Designing a minibinder for an Actinocatenispora acetyltransferase

An alanine on a target helix, its small side chain surrounded by the binder's phenylalanines, marks this site on a GNAT family acetyltransferase from Actinocatenispora. All structures and binding outcomes here are computed predictions rather than measurements.

Target sequence: MATFTPLRTDRLELRAVGDPDLDALHRLHSDPDGWHHFPAGRHTEIGTTRAFLDLVLRGWATDGLSYWAVRRPGDETLIGLGGVRRLPDGTWNLAYRFATSQRGHGYAQEVARAGIAAAGAVDPSVPVIAWIDETNPASIRVAERVGLDFQGRRHGTDGTLLLAYADRPLPPEEPAAPQEPAAPQEPAAPAE

Starting binder, 88 residues: DDDDDDDDDDRRRRLLREFLKKALSKLEEQLKKTTDKKVIKILKFIIDIIEDALDDDDLNDEERERVFFFIMEKLENNHLFFRLFFGN

That alanine is target A51. The binder meets its helix with helices 1 and 3, while helix 4 also reaches nearby strands and loops. Each trial mutates the parent sequence, the best design so far, and is compared with it.

1. How does R12Y+F19E fare in helix 1? It ranks far worse. In the parent sequence, binder R12 forms a salt bridge with target D54, and binder F19 covers target G47, T48 and A51. The variant has no reliable docked position. Losing the bridge and putting a charge on a largely nonpolar patch could both contribute.

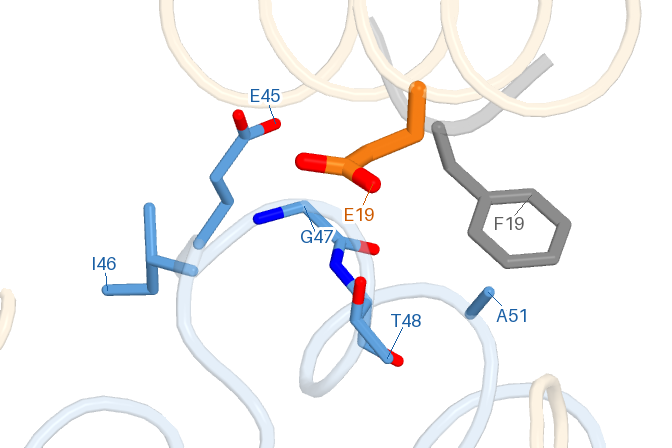
F19E laid onto the parent's pose near target G47, T48 and A51, with the old side chain gray, the new one orange and target residues blue. These views use one predicted model apiece and draw its polar contacts as dashes; only those that persist from model to model count as bonds in the text.

2. What follows from E76N+H79F, in helix 3 and the next loop? The pair is predicted to diminish binding sharply. Binder E76 forms a salt bridge with target R85 and touches P88, whereas N76 offers R85 only a neutral hydrogen bond. Position 79 stays marginal, grazing target R154 before and L162 after. The binder moves, and its F69 leaves target L55. The lost charge pairing is a plausible cause, though not isolated.

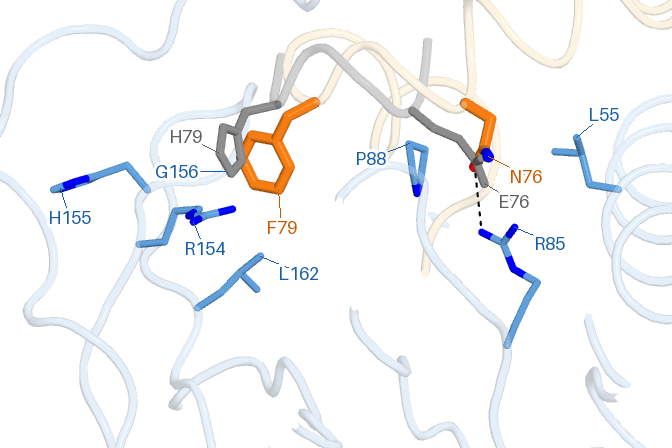
E76N+H79F with target L55, R85, P88, R154 and L162.

3. What does R12K+F45K do? The variant ranks worse. Binder K12 keeps the salt bridge to target D54 and, like the arginine, lies against the positive target R50. Position 45, in helix 2, makes no lasting target contact either way. The binder shifts, but the contacts do not explain the decline.

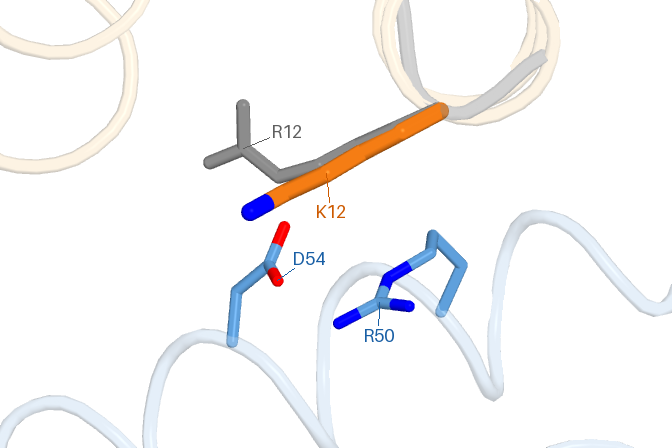
R12K with target R50 and D54.

4. What is the effect of F69L in helix 3? Predicted binding is greatly diminished. Binder F69 spreads across target D54, L55 and R58, while leucine reaches only R58. The smaller side chain apparently cannot cover this stretch of helix as the broad ring does.

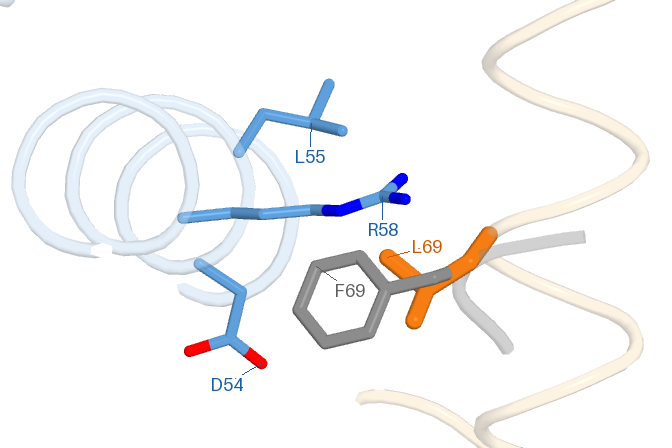
F69L with target D54, L55 and R58.

5. Where does F19S rank? Far worse than the parent sequence, with no dependable bound arrangement. Target G47 has no side chain and A51 only a methyl group, leaving a shallow hollow for binder F19. Serine is probably too small and polar to fill it.

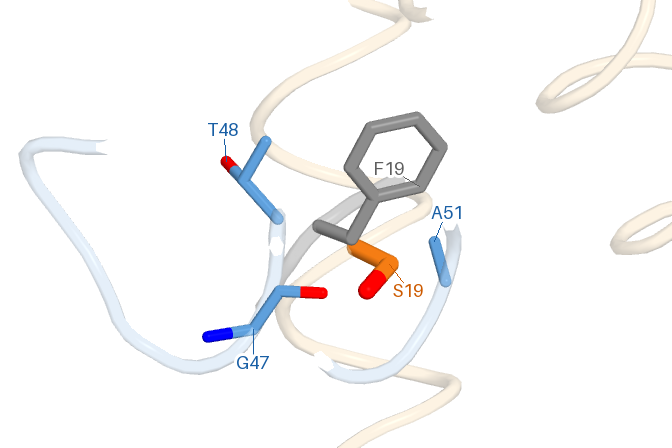
F19S laid onto the parent's pose near target G47, T48 and A51.

6. What comes of Q30N in helix 1? It is predicted to diminish binding greatly. Neither side chain holds a contact with the target, so contacts cannot account for this. Asparagine suits helices less well than glutamine, which might underlie the binder's altered placement.

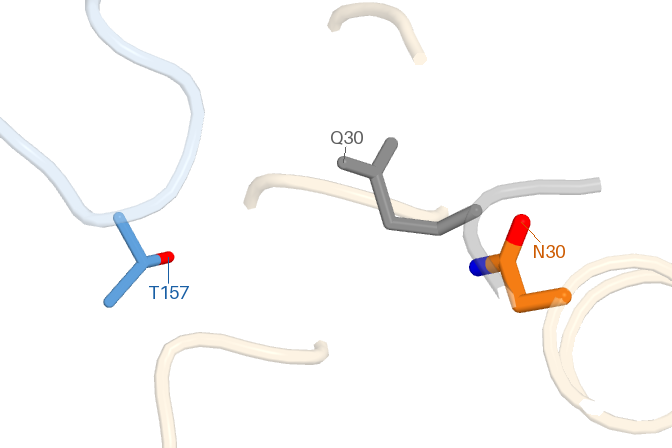
Q30N with target T157.

7. How does F19E+N77E compare? It ranks far worse, and the complex cannot be modelled with confidence. Binder N77, in helix 3, only brushes target P88 in the parent sequence. Removing the F19 ring from target G47, T48 and A51 is the likelier cause given trial 5, although N77E may contribute.

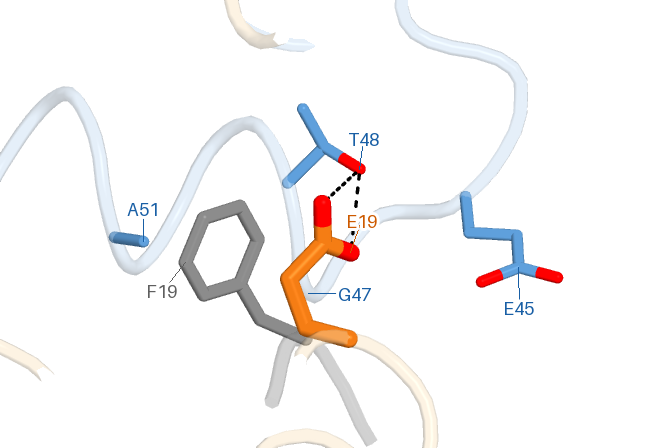
F19E with target E45, G47, T48 and A51.

8. What happens with F69L+L84W? The pair is predicted to diminish binding. Binder L69 hardly reaches target R58. In helix 4, L84 only skims target A40, whereas W84 rests against target D158 and hydrogen-bonds to it as the binder moves. The decline is smaller than with F69L alone, suggesting that the tryptophan partly compensates.

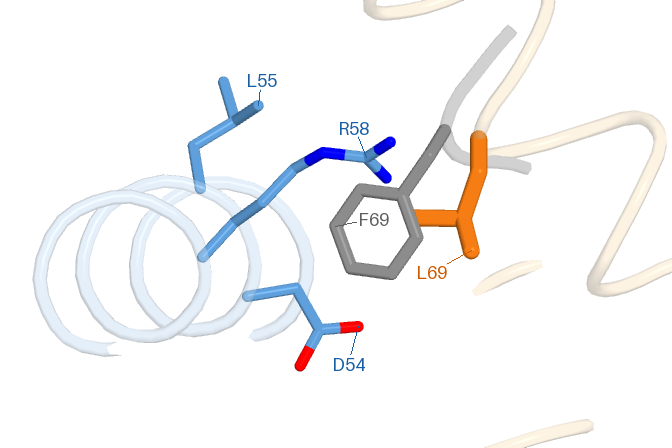
F69L with target D54, L55 and R58.

9. How does R12K+L15Y do in helix 1? It ranks worse. Binder L15 lies on target G47 and R50, while Y15 trades G47 for L22 and I46. K12 loses the bridge to target D54, binder R11 loses its bridge to D23, and binder L16 leaves R50 and A51. The bulkier tyrosine may lever the helix away, but the mutations are not separated here.

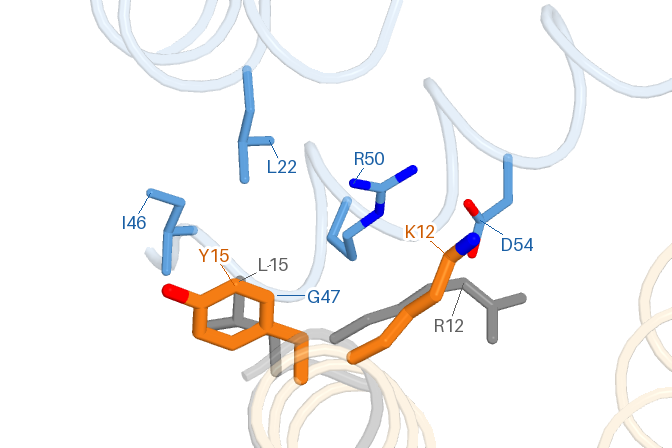
R12K+L15Y with target L22, I46, G47, R50 and D54.

10. What about F19Y? It ranks far worse, leaving no trustworthy docking. Only a hydroxyl is added to the ring that covers target G47, T48 and A51. Together with the serine and glutamate variants, this suggests a close-fitting patch that wants a large side chain without polar groups.

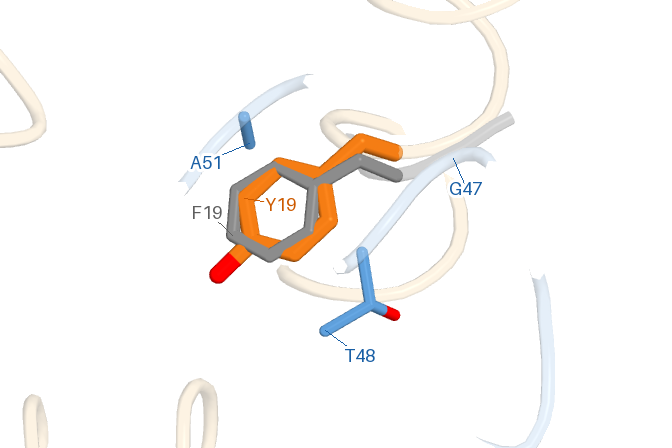
F19Y with target G47, T48 and A51.

11. And F86Y, in helix 4? It is predicted to boost binding and becomes the parent sequence. Binder F86 sits against target A51, F52 and L55, whereas Y86 lies along target R85 and hydrogen-bonds to it. The binder resettles, with its L84 meeting target G41 and H43 and its F85 also meeting H43. A polar partner for the arginine seems to favor this new seating.

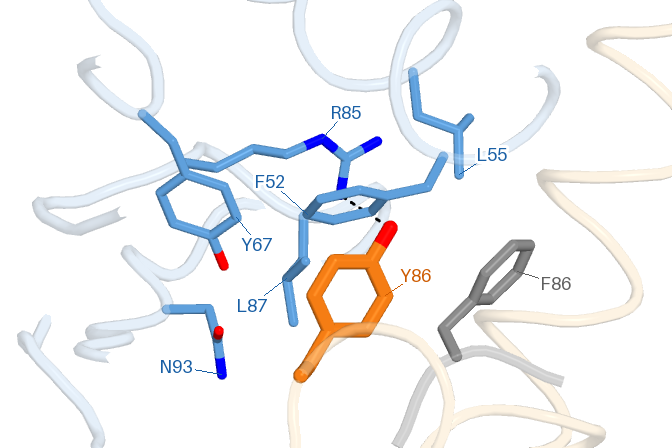
F86Y, with the old binder laid onto the new pose, near target F52, L55, Y67, R85 and N93.

12. What does K33D do in helix 1? It ranks about the same and is not carried forward. Neither residue engages the target consistently, which may be why the charge reversal matters little. The binder moves and its N77 meets target P88, without evident benefit.

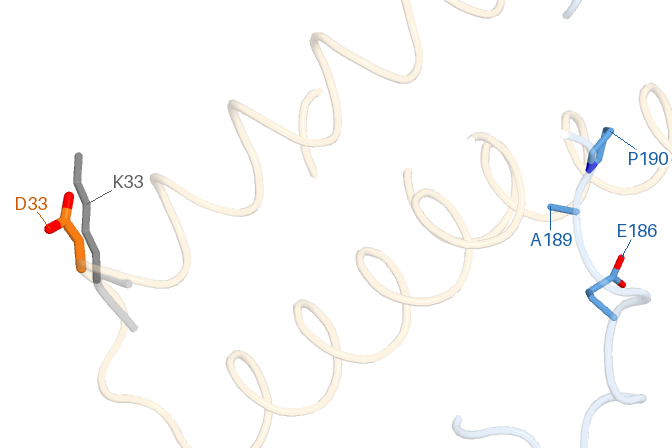
K33D with target E186, A189 and P190.

13. How does L15Y+L16I perform? Predicted binding is much diminished. Binder Y15 again exchanges target G47 for L22, and I16 keeps target R50 and A51 but loses the leucine's contact with D54. Binder R11 parts from target D23, and binder F85 from target H43. Extra bulk at 15 and branching near the backbone at 16 could each unseat helix 1.

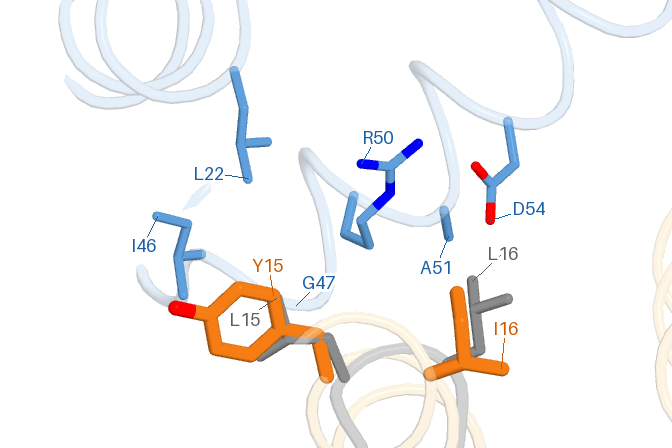
L15Y+L16I with target L22, I46, G47, R50, A51 and D54.

14. What results from L16V+F69Y? The variant ranks far worse, and its placement is uncertain. In the parent sequence, binder L16 covers target R50, A51 and D54, and F69 covers D54, L55 and R58. Valine shortens one side chain and tyrosine adds a hydroxyl to the other, so either might spoil the fit.

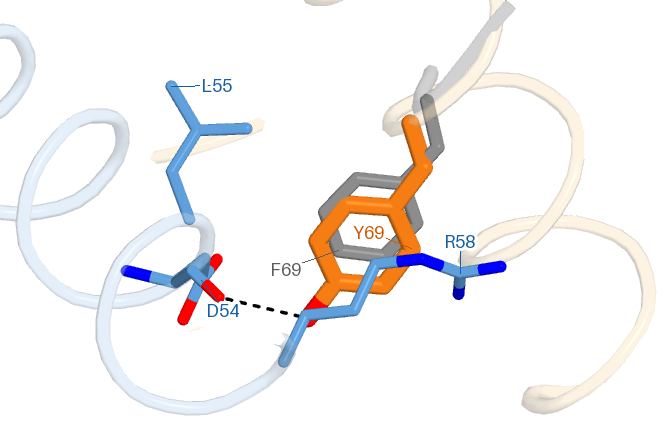
F69Y with target D54, L55 and R58.

15. What does R12K do alone? It is predicted to diminish binding. The lysine retains the contacts with target R50 and D54, but the binder shifts, its R11 losing target D23 and its L15 losing I46. Arginine's flat guanidinium group may hold helix 1 in place better, consistent with trials 3 and 9.

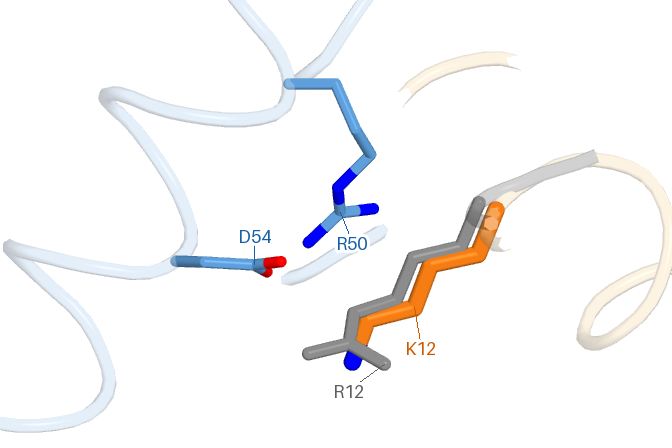
R12K with target R50 and D54.

16. What is the outcome of E18Q+Y86D? The pair ranks better and is carried forward. In helix 1, binder E18 has no stable target partner, while Q18 touches target E45 and G47 and hydrogen-bonds to the G47 backbone. Binder D86 replaces the tyrosine's hydrogen bond to target R85 with a salt bridge, hydrogen-bonds to Y67, and engages N93 through its backbone. The binder shifts, and its N88 loses a backbone hydrogen bond to target N136. Removing a negative charge near E45 and adding one beside R85 both make chemical sense, but neither is tested alone.

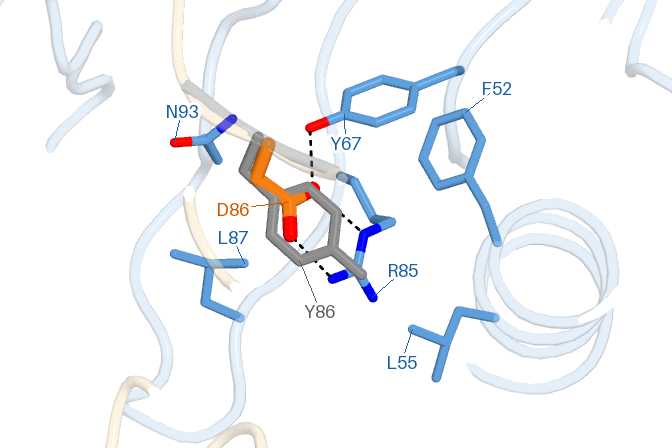
Y86D with target F52, L55, Y67, R85 and N93.

The best design comes from trial 16 and differs from the start by E18Q+F86D. It ranks far better than the start, with a confidently predicted interface.

Final binder: DDDDDDDDDDRRRRLLRQFLKKALSKLEEQLKKTTDKKVIKILKFIIDIIEDALDDDDLNDEERERVFFFIMEKLENNHLFFRLFDGN

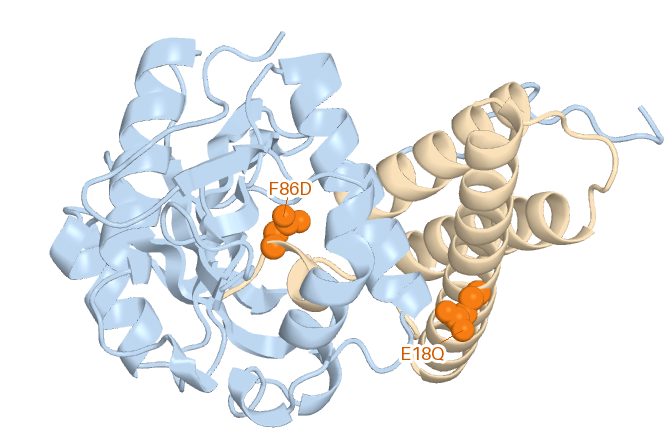
The final complex, with the target pale blue, the binder pale orange and side chains that differ from the start as orange spheres.

The predictions favor nonpolar cover for the target helix from G47 to R58. Binder F19 over G47, T48 and A51 and binder F69 over D54, L55 and R58 have the clearest support. Leucines at 15 and 16 are also preferred, though the evidence comes only from paired mutations.

Around that core, the predictions favor arginine at binder 12 for target D54, glutamine at 18 near target E45, and acidic residues at 76 and 86 for target R85. The final model also uses binder R11, F82, R83, F85 and N88, which no trial mutates. They argue against a small or polar residue at 19, leucine at 69, lysine at 12 and asparagine at 30, and more tentatively against tyrosine at 15.